The target is ferrous iron transport protein A from Micrococcales.

Target sequence: MTLHESPVGASFRVTAVRLSAPAALRLSEMGIRLGTLAYVSQRAAFGGRVVAVAGSRFALDGGTAGLIDVEALAGRP

Starting nanobody, numbered sequentially: QVQLVESGGGLVQAEGSLRLSCLVSGDFFSDASLGWYRQAPGKQREFVARIASDGTTNYADSVRGRFTISKDNSKKTLYLQMGSLQPEDTAVYYCRLDFLGGYWGQGTQVTVSS

In silico complex, binder last:
């Protein structure tokens, strides 16, 4: 599934980043890369997601979220 | 780095048309959400239109049916086709690229005379 389909509160592992190389590098600099563990903290405008990674939060546009493949984790807070 | 340069603004009579362009240099054009915002004198900057990386578009209610956002990935150019222009559309128009933060152009003045 993609990050675009992930509900608020969902924890996930990144399984692929289907963006251009510069965009994938920028995400990696923010902490999002293959294997990253994170969760969706909030909705963002226009179908976007706010993602929490290692104590930081940042918004991803809905289109970008649709290009990040994730596997849902069976995690508890 | 990413730079955005707007063009196509100017003076136009009411009911007229203009097409704005925003040339993007640098990265992220095809990956980002791209949009137009405007700011009239004495007002806060307001959303006009956006086009997401997957082509999905959204418009402010005030411009729905009159403005069309589009892009050309090969030219790294964002467009705003403005039709049925009214004096209240008078503003500085800014393009924005949004990919993990925002990049803004310098703005282009649009003035609609009655």
């Amino acid at each position: 599934m993609t990050l675009h389909e992930s509900p608020v509160g969902a924890s996930f592992r990144v399984t692929a980043v289907r963006l251009s190389a510069p965009a994938a590098l920028r995400l990696s600099e923010m902490g999002i890369r293959l294997g990253t563990l994170a969760y969706v903290s909030q909705r963002a405008a226009f179908g976007g997601r706010v993602v929490a990674v290692a104590g930081s939060r940042f918004a991803l546009d809905g289109g970008t979220a649709g290009l990040i493949d994730v596997e849902a984790l069976a995690g508890r807070p | 780095q990413v730079q955005l340069v707007e063009s196509g603004g100017g003076l136009v009579q009411a009911e007229g048309s203009l097409r704005l362009s925003c040339l993007v240099s640098g990265d992220f054009f095809s990956d980002a959400s791209l949009g137009w915002y405007r700011q009239a004198p004495g007002k806060q900057r307001e959303f006009v239109a956006r086009i997401a990386s997957d082509g999905t578009t959204n418009y402010a209610d005030s411009v729905r049916g009159r403005f069309t956002i589009s892009k050309d990935n090969s030219k790294k150019t964002l467009y705003l086709q403005m039709g049925s222009l009214q004096p209240e559309d008078t503003a500085v128009y800014y393009c924005r690229l949004d990919f993990l933060g925002g990049y803004w152009g310098q703005g282009t003045q649009v003035t609609v005379s009655s």

Every structure and binding outcome here is predicted; none is measured.

## Mutant 1

The nanobody's Asp31 hydrogen-bonds to target Ser20 and Thr64 and touches Leu19 and Ala23, while its Ser33 meets target Asp61 and its Asn58 meets target Phe46. Is weaker binding predicted after mutating aspartate 31 to tyrosine, serine 33 to threonine and asparagine 58 to aspartate?

Result: Yes, much weaker binding is predicted, and the starting design remains the incumbent. No reliable pose emerges to show which mutation is responsible.

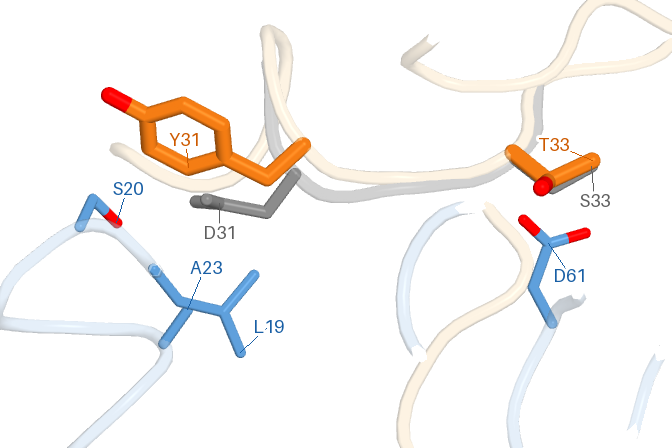
Aspartate 31 to tyrosine and serine 33 to threonine, overlaid on the starting pose (old side chains gray, new orange), with target Leu19, Ser20, Ala23 and Asp61 in blue. Each close-up shows one of several predicted models, with close polar atoms joined by dashes; the text goes by what most predictions agree on, which may be fewer bonds.

## Mutant 2

Leu100, in CDR3, rests against target Arg26, Leu27, Phe58 and Leu60. Is leucine 100 to phenylalanine expected to let the binder engage more strongly?

Result: No, it is predicted to engage less strongly. The ring keeps those neighbours and adds target Met30, but binder Arg50 loses its salt bridge to target Asp61, and binder Phe99 leaves target Leu19. The extra bulk may shift the rest of the interface.

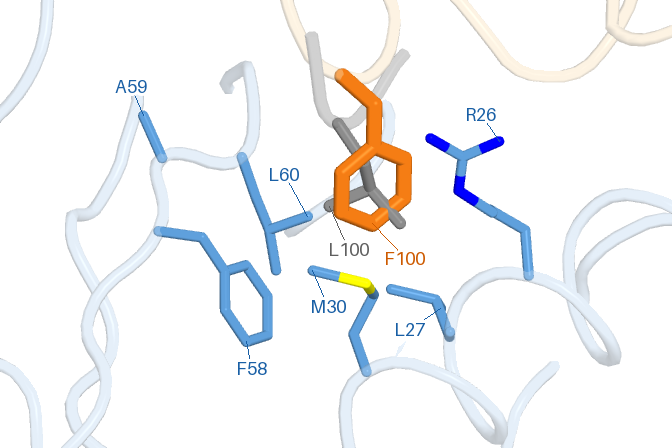
Leucine 100 to phenylalanine, among target Arg26, Leu27, Met30, Phe58 and Leu60.

## Mutant 3

In CDR2, Arg50 pairs with target Asp61 and, like Asn58, touches target Phe46. CDR3's Phe99 covers target Leu19, Ala23 and Arg26. Is mutating arginine 50 to tyrosine, asparagine 58 to serine and phenylalanine 99 to valine a gain, a loss or neutral?

Result: A large predicted loss, with no dependable pose. Removing both a charge pair and a broad nonpolar contact may explain it.

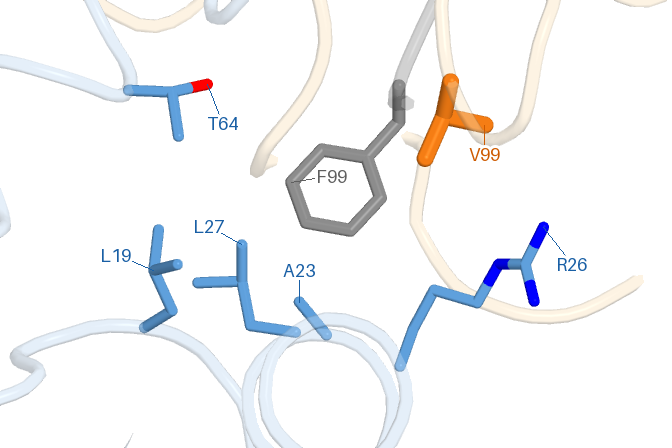
Phenylalanine 99 to valine, overlaid on the incumbent's pose near target Leu19, Ala23 and Arg26.

## Mutant 4

Binder Asp54 grazes target Gly63, binder Asn58 meets target Phe46, and binder Leu100 lies by target Leu27. How should aspartate 54 to serine, asparagine 58 to lysine and leucine 100 to isoleucine together rank against the incumbent?

Result: Far below it in predicted binding. The mutant cannot be placed reliably, so its contacts offer no explanation.

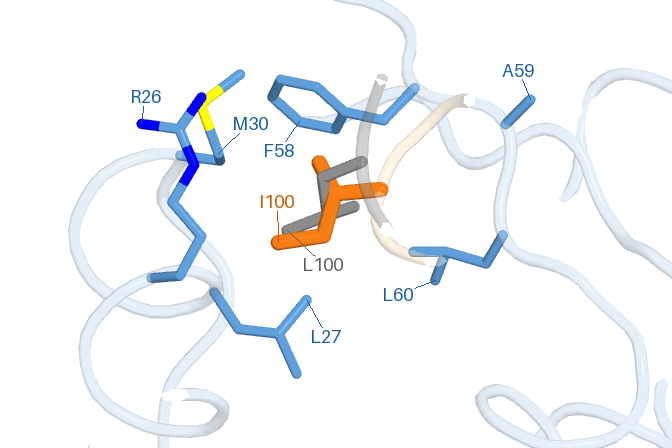
Leucine 100 to isoleucine, near target Arg26, Leu27, Met30 and Leu60.

## Mutant 5

Ser33, in CDR1, sits against target Asp61. Does serine 33 to threonine alone strengthen or weaken the modelled complex?

Result: It weakens the predicted complex and leaves the pose uncertain. Threonine keeps a hydroxyl, so its added methyl may crowd this spot.

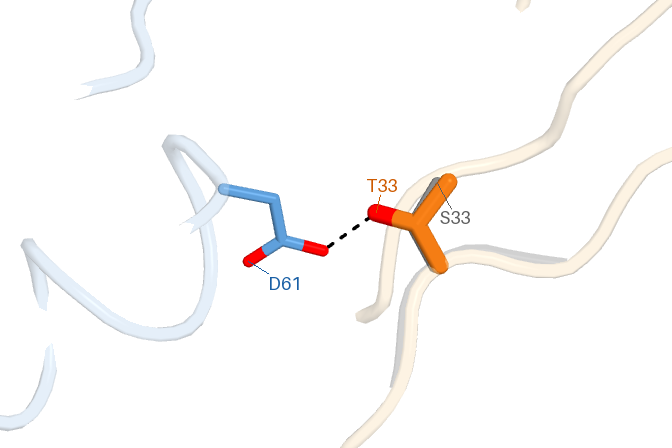
Serine 33 to threonine, beside target Asp61.

## Mutant 6

CDR1's Phe28 lies on target Pro22, Ala23 and Arg26, binder Arg50 pairs with target Asp61, and binder Leu100 touches target Leu27. Is poorer binding expected from phenylalanine 28 to glycine, arginine 50 to tyrosine and leucine 100 to arginine?

Result: Yes, far poorer binding is expected, with no clear pose. Losing two nonpolar side chains and a salt bridge is a plausible cause.

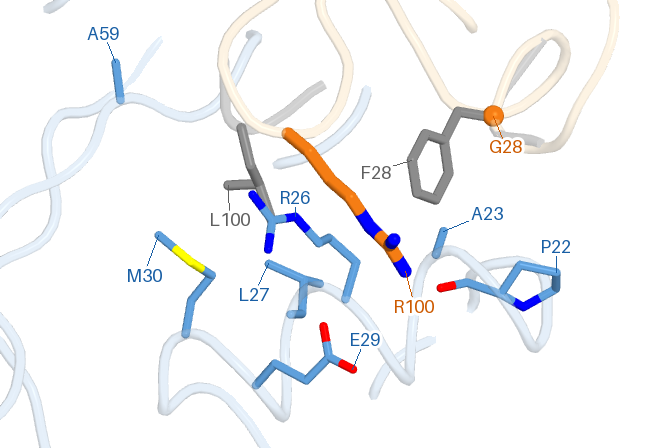
Leucine 100 to arginine and phenylalanine 28 to glycine, overlaid on the incumbent's pose near target Pro22, Arg26 and Leu27.

## Mutant 7

Binder Phe99 presses against target Leu19, Ala23 and Arg26. Will phenylalanine 99 to leucine give a firmer predicted hold?

Result: No, the modelled hold is much weaker and the placement doubtful. Leucine is also hydrophobic, which suggests that the ring's size or flatness matters.

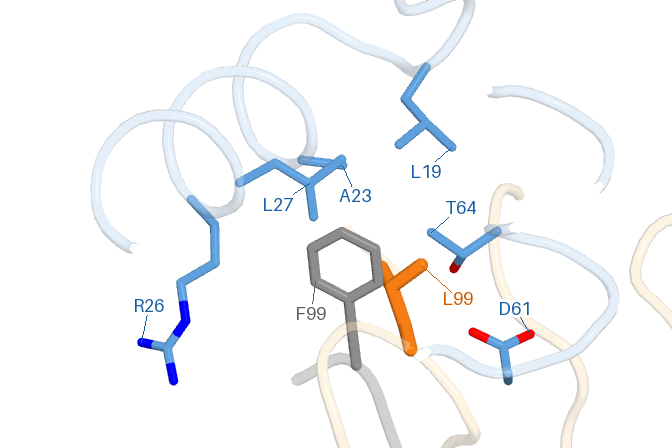
Phenylalanine 99 to leucine, near target Leu19, Ala23, Arg26 and Thr64.

## Mutant 8

Binder Arg50 touches target Phe46, hydrogen-bonds to its backbone and forms a salt bridge with target Asp61. Which label suits arginine 50 to valine: gain, loss or neutral?

Result: A predicted loss, without a settled pose. Short, uncharged valine can make neither polar interaction, which probably accounts for it.

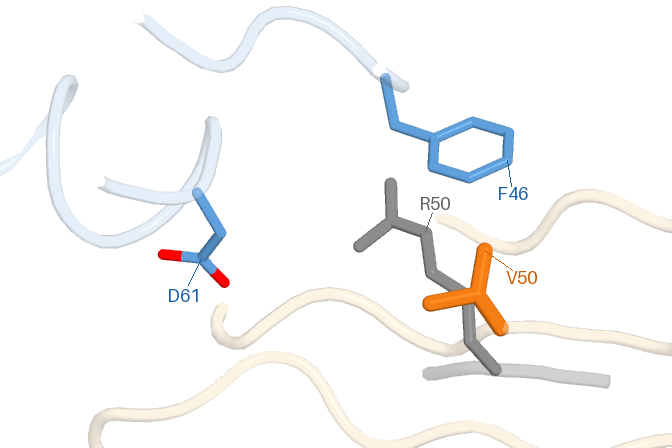
Arginine 50 to valine, with target Phe46 and Asp61.

## Mutant 9

Binder Phe28 covers Pro22, Ala23 and Arg26 on a target helix. Where should phenylalanine 28 to histidine rank against the incumbent?

Result: Far below it in computed binding, with no trustworthy pose. A smaller, more polar ring may suit the proline and alanine surface poorly.

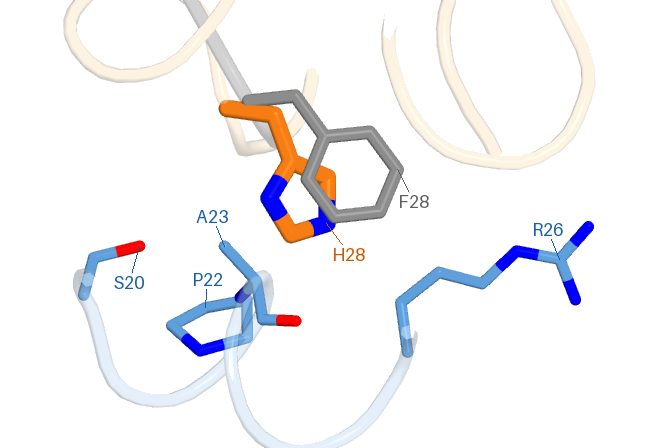
Phenylalanine 28 to histidine, overlaid on the incumbent's pose near target Pro22, Ala23 and Arg26.

## Mutant 10

Binder Asn58 and Leu100 touch target Phe46 and the Leu27 patch respectively, while CDR3's Gly102 has no lasting partner. Do asparagine 58 to lysine, leucine 100 to valine and glycine 102 to threonine strengthen or weaken the modelled complex?

Result: They are predicted to weaken it greatly. With the pose unresolved, the cause stays open.

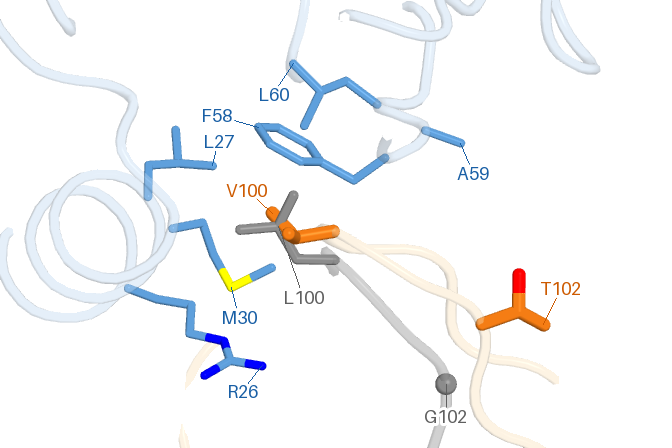
Leucine 100 to valine and glycine 102 to threonine, with target Arg26, Leu27 and Met30.

## Mutant 11

Binder Ser33 meets target Asp61, binder Asp54 brushes target Gly63, and binder Leu100 touches target Leu27. Is weaker binding expected from serine 33 to arginine, aspartate 54 to glutamate and leucine 100 to tyrosine?

Result: Yes, far weaker binding is predicted, and no convincing pose appears. All three side chains grow, so crowding is possible.

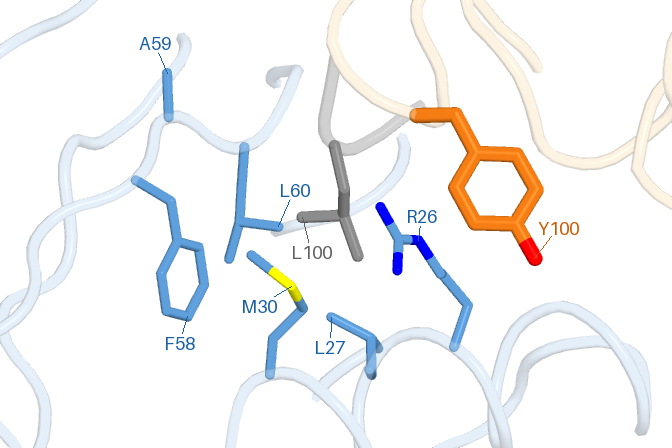
Leucine 100 to tyrosine, overlaid on the incumbent's pose near target Leu27, Met30 and Phe58.

## Mutant 12

Binder Arg50 and Asn58 share target Phe46, and binder Leu100 contacts the target's Leu27 patch. Are arginine 50 to tyrosine, asparagine 58 to methionine and leucine 100 to isoleucine expected to make the binder engage more strongly?

Result: No, predicted engagement is much weaker, with uncertain geometry. Losing the salt bridge to target Asp61 probably contributes, as mutant 8 suggests.

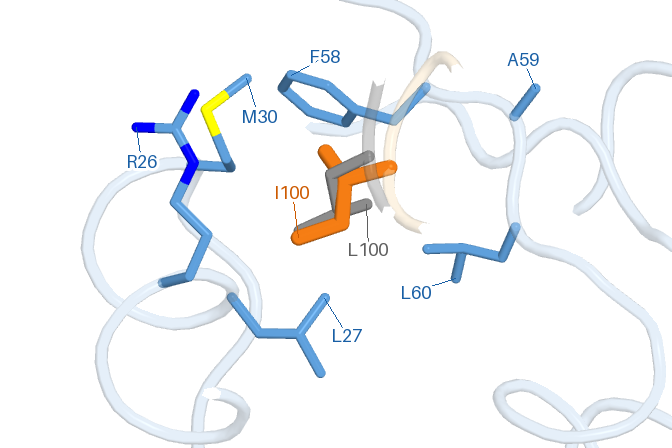
Leucine 100 to isoleucine, with target Leu27, Met30, Phe58 and Leu60.

## Mutant 13

Ser53, in CDR2, only skims target Asp61, Gly63 and Thr64. Is serine 53 to asparagine a gain, a loss or neutral?

Result: A predicted gain, and this mutant becomes the incumbent. Asn53 settles against target Gly63, perhaps because its longer side chain closes a gap. Elsewhere, binder Phe99 trades target Leu19 for Leu27, binder Leu100 leaves target Phe58, and binder Ser33 loses its packing against target Asp61. Binder Asp98 now lies close to that same, like-charged aspartate.

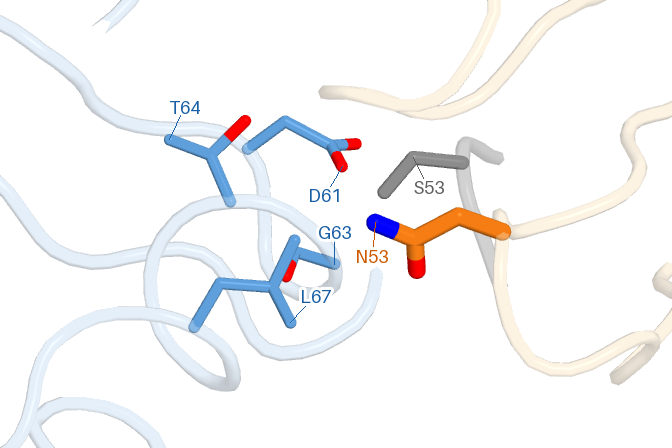
Serine 53 to asparagine, near target Asp61, Gly63, Thr64 and Leu67.

## Mutant 14

In CDR1, Asp27 touches target Pro22, Ser30 grazes target Leu67, and Asp31 hydrogen-bonds to target Ser20 and Thr64. How should aspartate 27 to methionine, serine 30 to isoleucine and aspartate 31 to serine together rank against the new incumbent?

Result: Far below it in predicted binding, with no reliable placement. Disrupted bonding to target Ser20 may contribute, though no mutation is isolated.

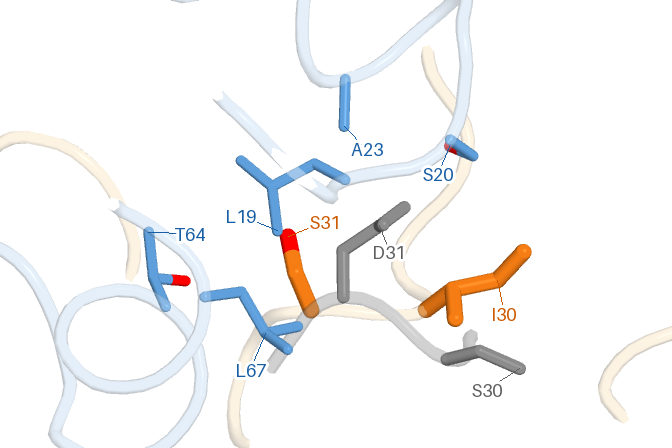
Aspartate 31 to serine and serine 30 to isoleucine, near target Ser20, Thr64 and Leu67.

## Mutant 15

Binder Asp31 hydrogen-bonds to both the backbone and side chain of target Ser20. Does aspartate 31 to phenylalanine strengthen or weaken the predicted complex?

Result: It sharply weakens the modelled complex, leaving no clear pose. The bulky ring cannot make those bonds and probably fits this loop poorly.

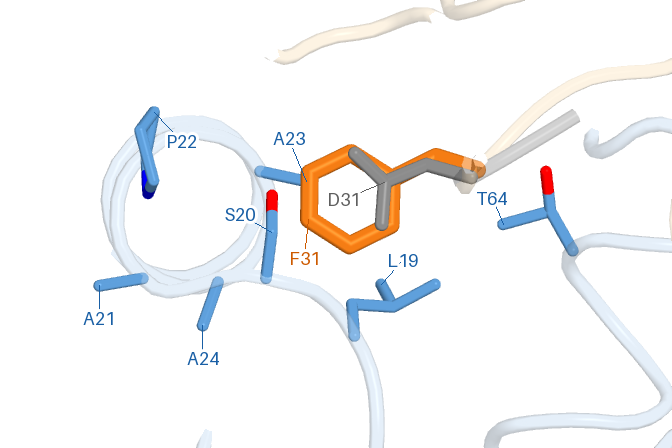
Aspartate 31 to phenylalanine, overlaid on the incumbent's pose near target Leu19, Ser20 and Ala23.

## Mutant 16

Binder Asp31 and Arg50 hold target Ser20 and Asp61 respectively, while binder Phe99 touches target Ala23, Arg26, Leu27 and Thr64. Is poorer binding predicted for aspartate 31 to tyrosine, arginine 50 to glutamate and phenylalanine 99 to tyrosine?

Result: Yes, much poorer binding is expected, and the pose is undetermined. Among other possible causes, the new glutamate may repel target Asp61.

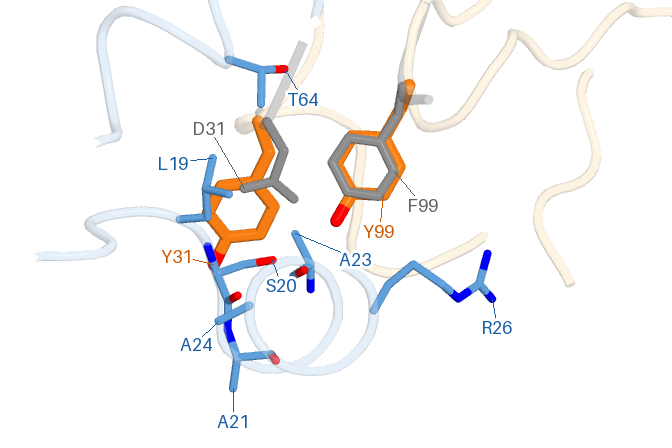
Phenylalanine 99 to tyrosine and aspartate 31 to tyrosine, overlaid on the incumbent's pose near target Ser20, Ala23 and Arg26.

## Mutant 17

Binder Ser33 hydrogen-bonds to target Asp61, binder Asn53 touches target Gly63, and CDR3's Tyr103 hydrogen-bonds to target Arg26. Will serine 33 to alanine, asparagine 53 to aspartate and tyrosine 103 to aspartate tighten the binder's modelled hold?

Result: No, the predicted hold is far looser, with no dependable pose. Losing two hydroxyls and adding negative charge near target Asp61 could both matter.

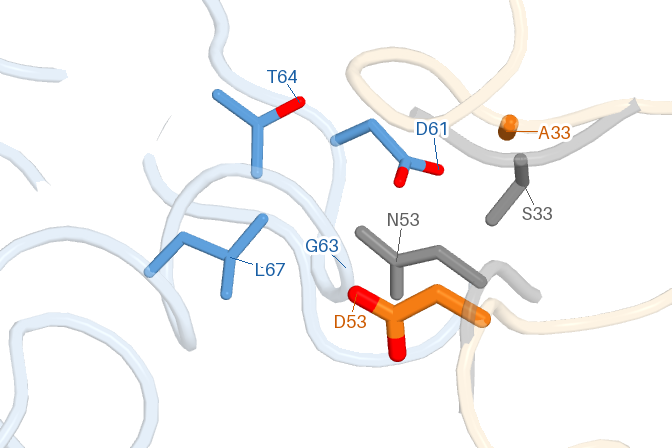
Serine 33 to alanine and asparagine 53 to aspartate, overlaid on the incumbent's pose near target Asp61 and Gly63.

## Mutant 18

Binder Ser30 brushes target Leu67, binder Asp98 abuts target Asp61, and binder Leu100 touches target Arg26, Leu27 and Met30. Do serine 30 to aspartate, aspartate 98 to glutamate and leucine 100 to isoleucine make a gain, a loss or neither?

Result: A predicted gain, and all three pass into the incumbent. Asp30 still only brushes target Leu67, and Ile100 keeps target Leu27 and Met30. Glu98 touches target Asp61 without the close approach of like charges. Binder Phe28 leaves target Arg26, and binder Phe99 leaves target Leu27. Eased repulsion may explain the gain, but no single mutation can be credited.

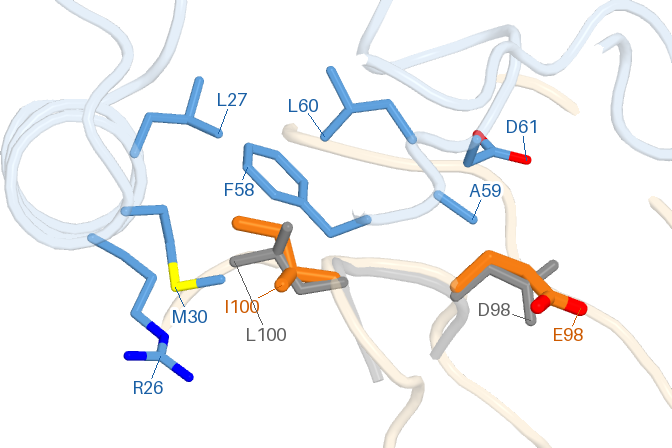
Leucine 100 to isoleucine and aspartate 98 to glutamate, near target Leu27, Met30 and Asp61.

## Mutant 19

Binder Asp31 bonds to target Ser20, binder Arg50 pairs with target Asp61, and binder Asn58 touches target Phe46. Where should aspartate 31 to phenylalanine, arginine 50 to serine and asparagine 58 to lysine together rank against the incumbent?

Result: Far below it in computed binding, without a credible pose. Lost polar contacts at binder positions 31 and 50 are a likely reason.

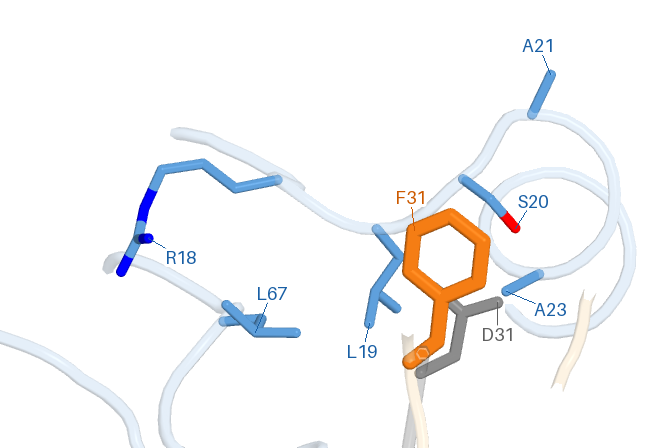
Aspartate 31 to phenylalanine, overlaid on the incumbent's pose near target Arg18, Leu19, Ser20 and Ala23.

## What the predictions favor

The best design is mutant 18, which carries serine 53 to asparagine along with serine 30 to aspartate, aspartate 98 to glutamate and leucine 100 to isoleucine. Its predicted binding is far better than the starting design's, with moderate confidence in the interface.

Final sequence: QVQLVESGGGLVQAEGSLRLSCLVSGDFFDDASLGWYRQAPGKQREFVARIANDGTTNYADSVRGRFTISKDNSKKTLYLQMGSLQPEDTAVYYCRLEFIGGYWGQGTQVTVSS

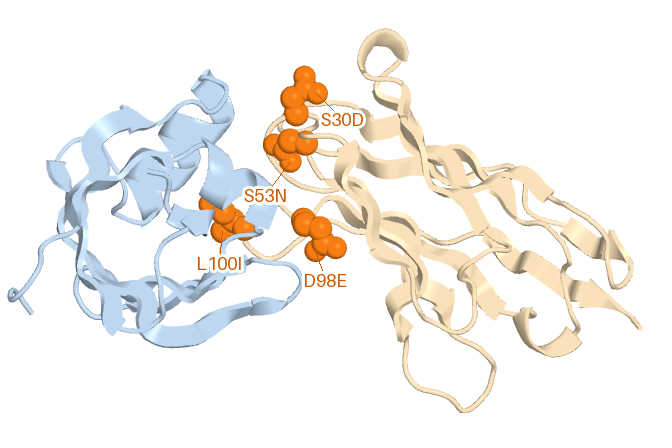
The final complex, target pale blue and binder pale orange, with side chains that differ from the start as orange spheres.

Along the target helix from Pro22 to Met30, the predictions favor nonpolar binder side chains: phenylalanine at 28 and 99, and leucine or isoleucine at 100. Isoleucine appears only in combinations, both winning and losing, so its own effect is unknown.

Around that patch, they favor specific polar partners on the binder: Asp31 for target Ser20, a small Ser33 for target Asp61, Arg50 for target Asp61 and Phe46, and Asn53 against target Gly63. Binder Phe47 and Asn58 also touch target Phe46, though neither is tested alone.

They disfavor histidine at binder position 28, phenylalanine at 31 or 100, threonine at 33, valine at 50 and leucine at 99. More tentatively, they favor keeping the binder's negative charges from pressing close to target Asp61.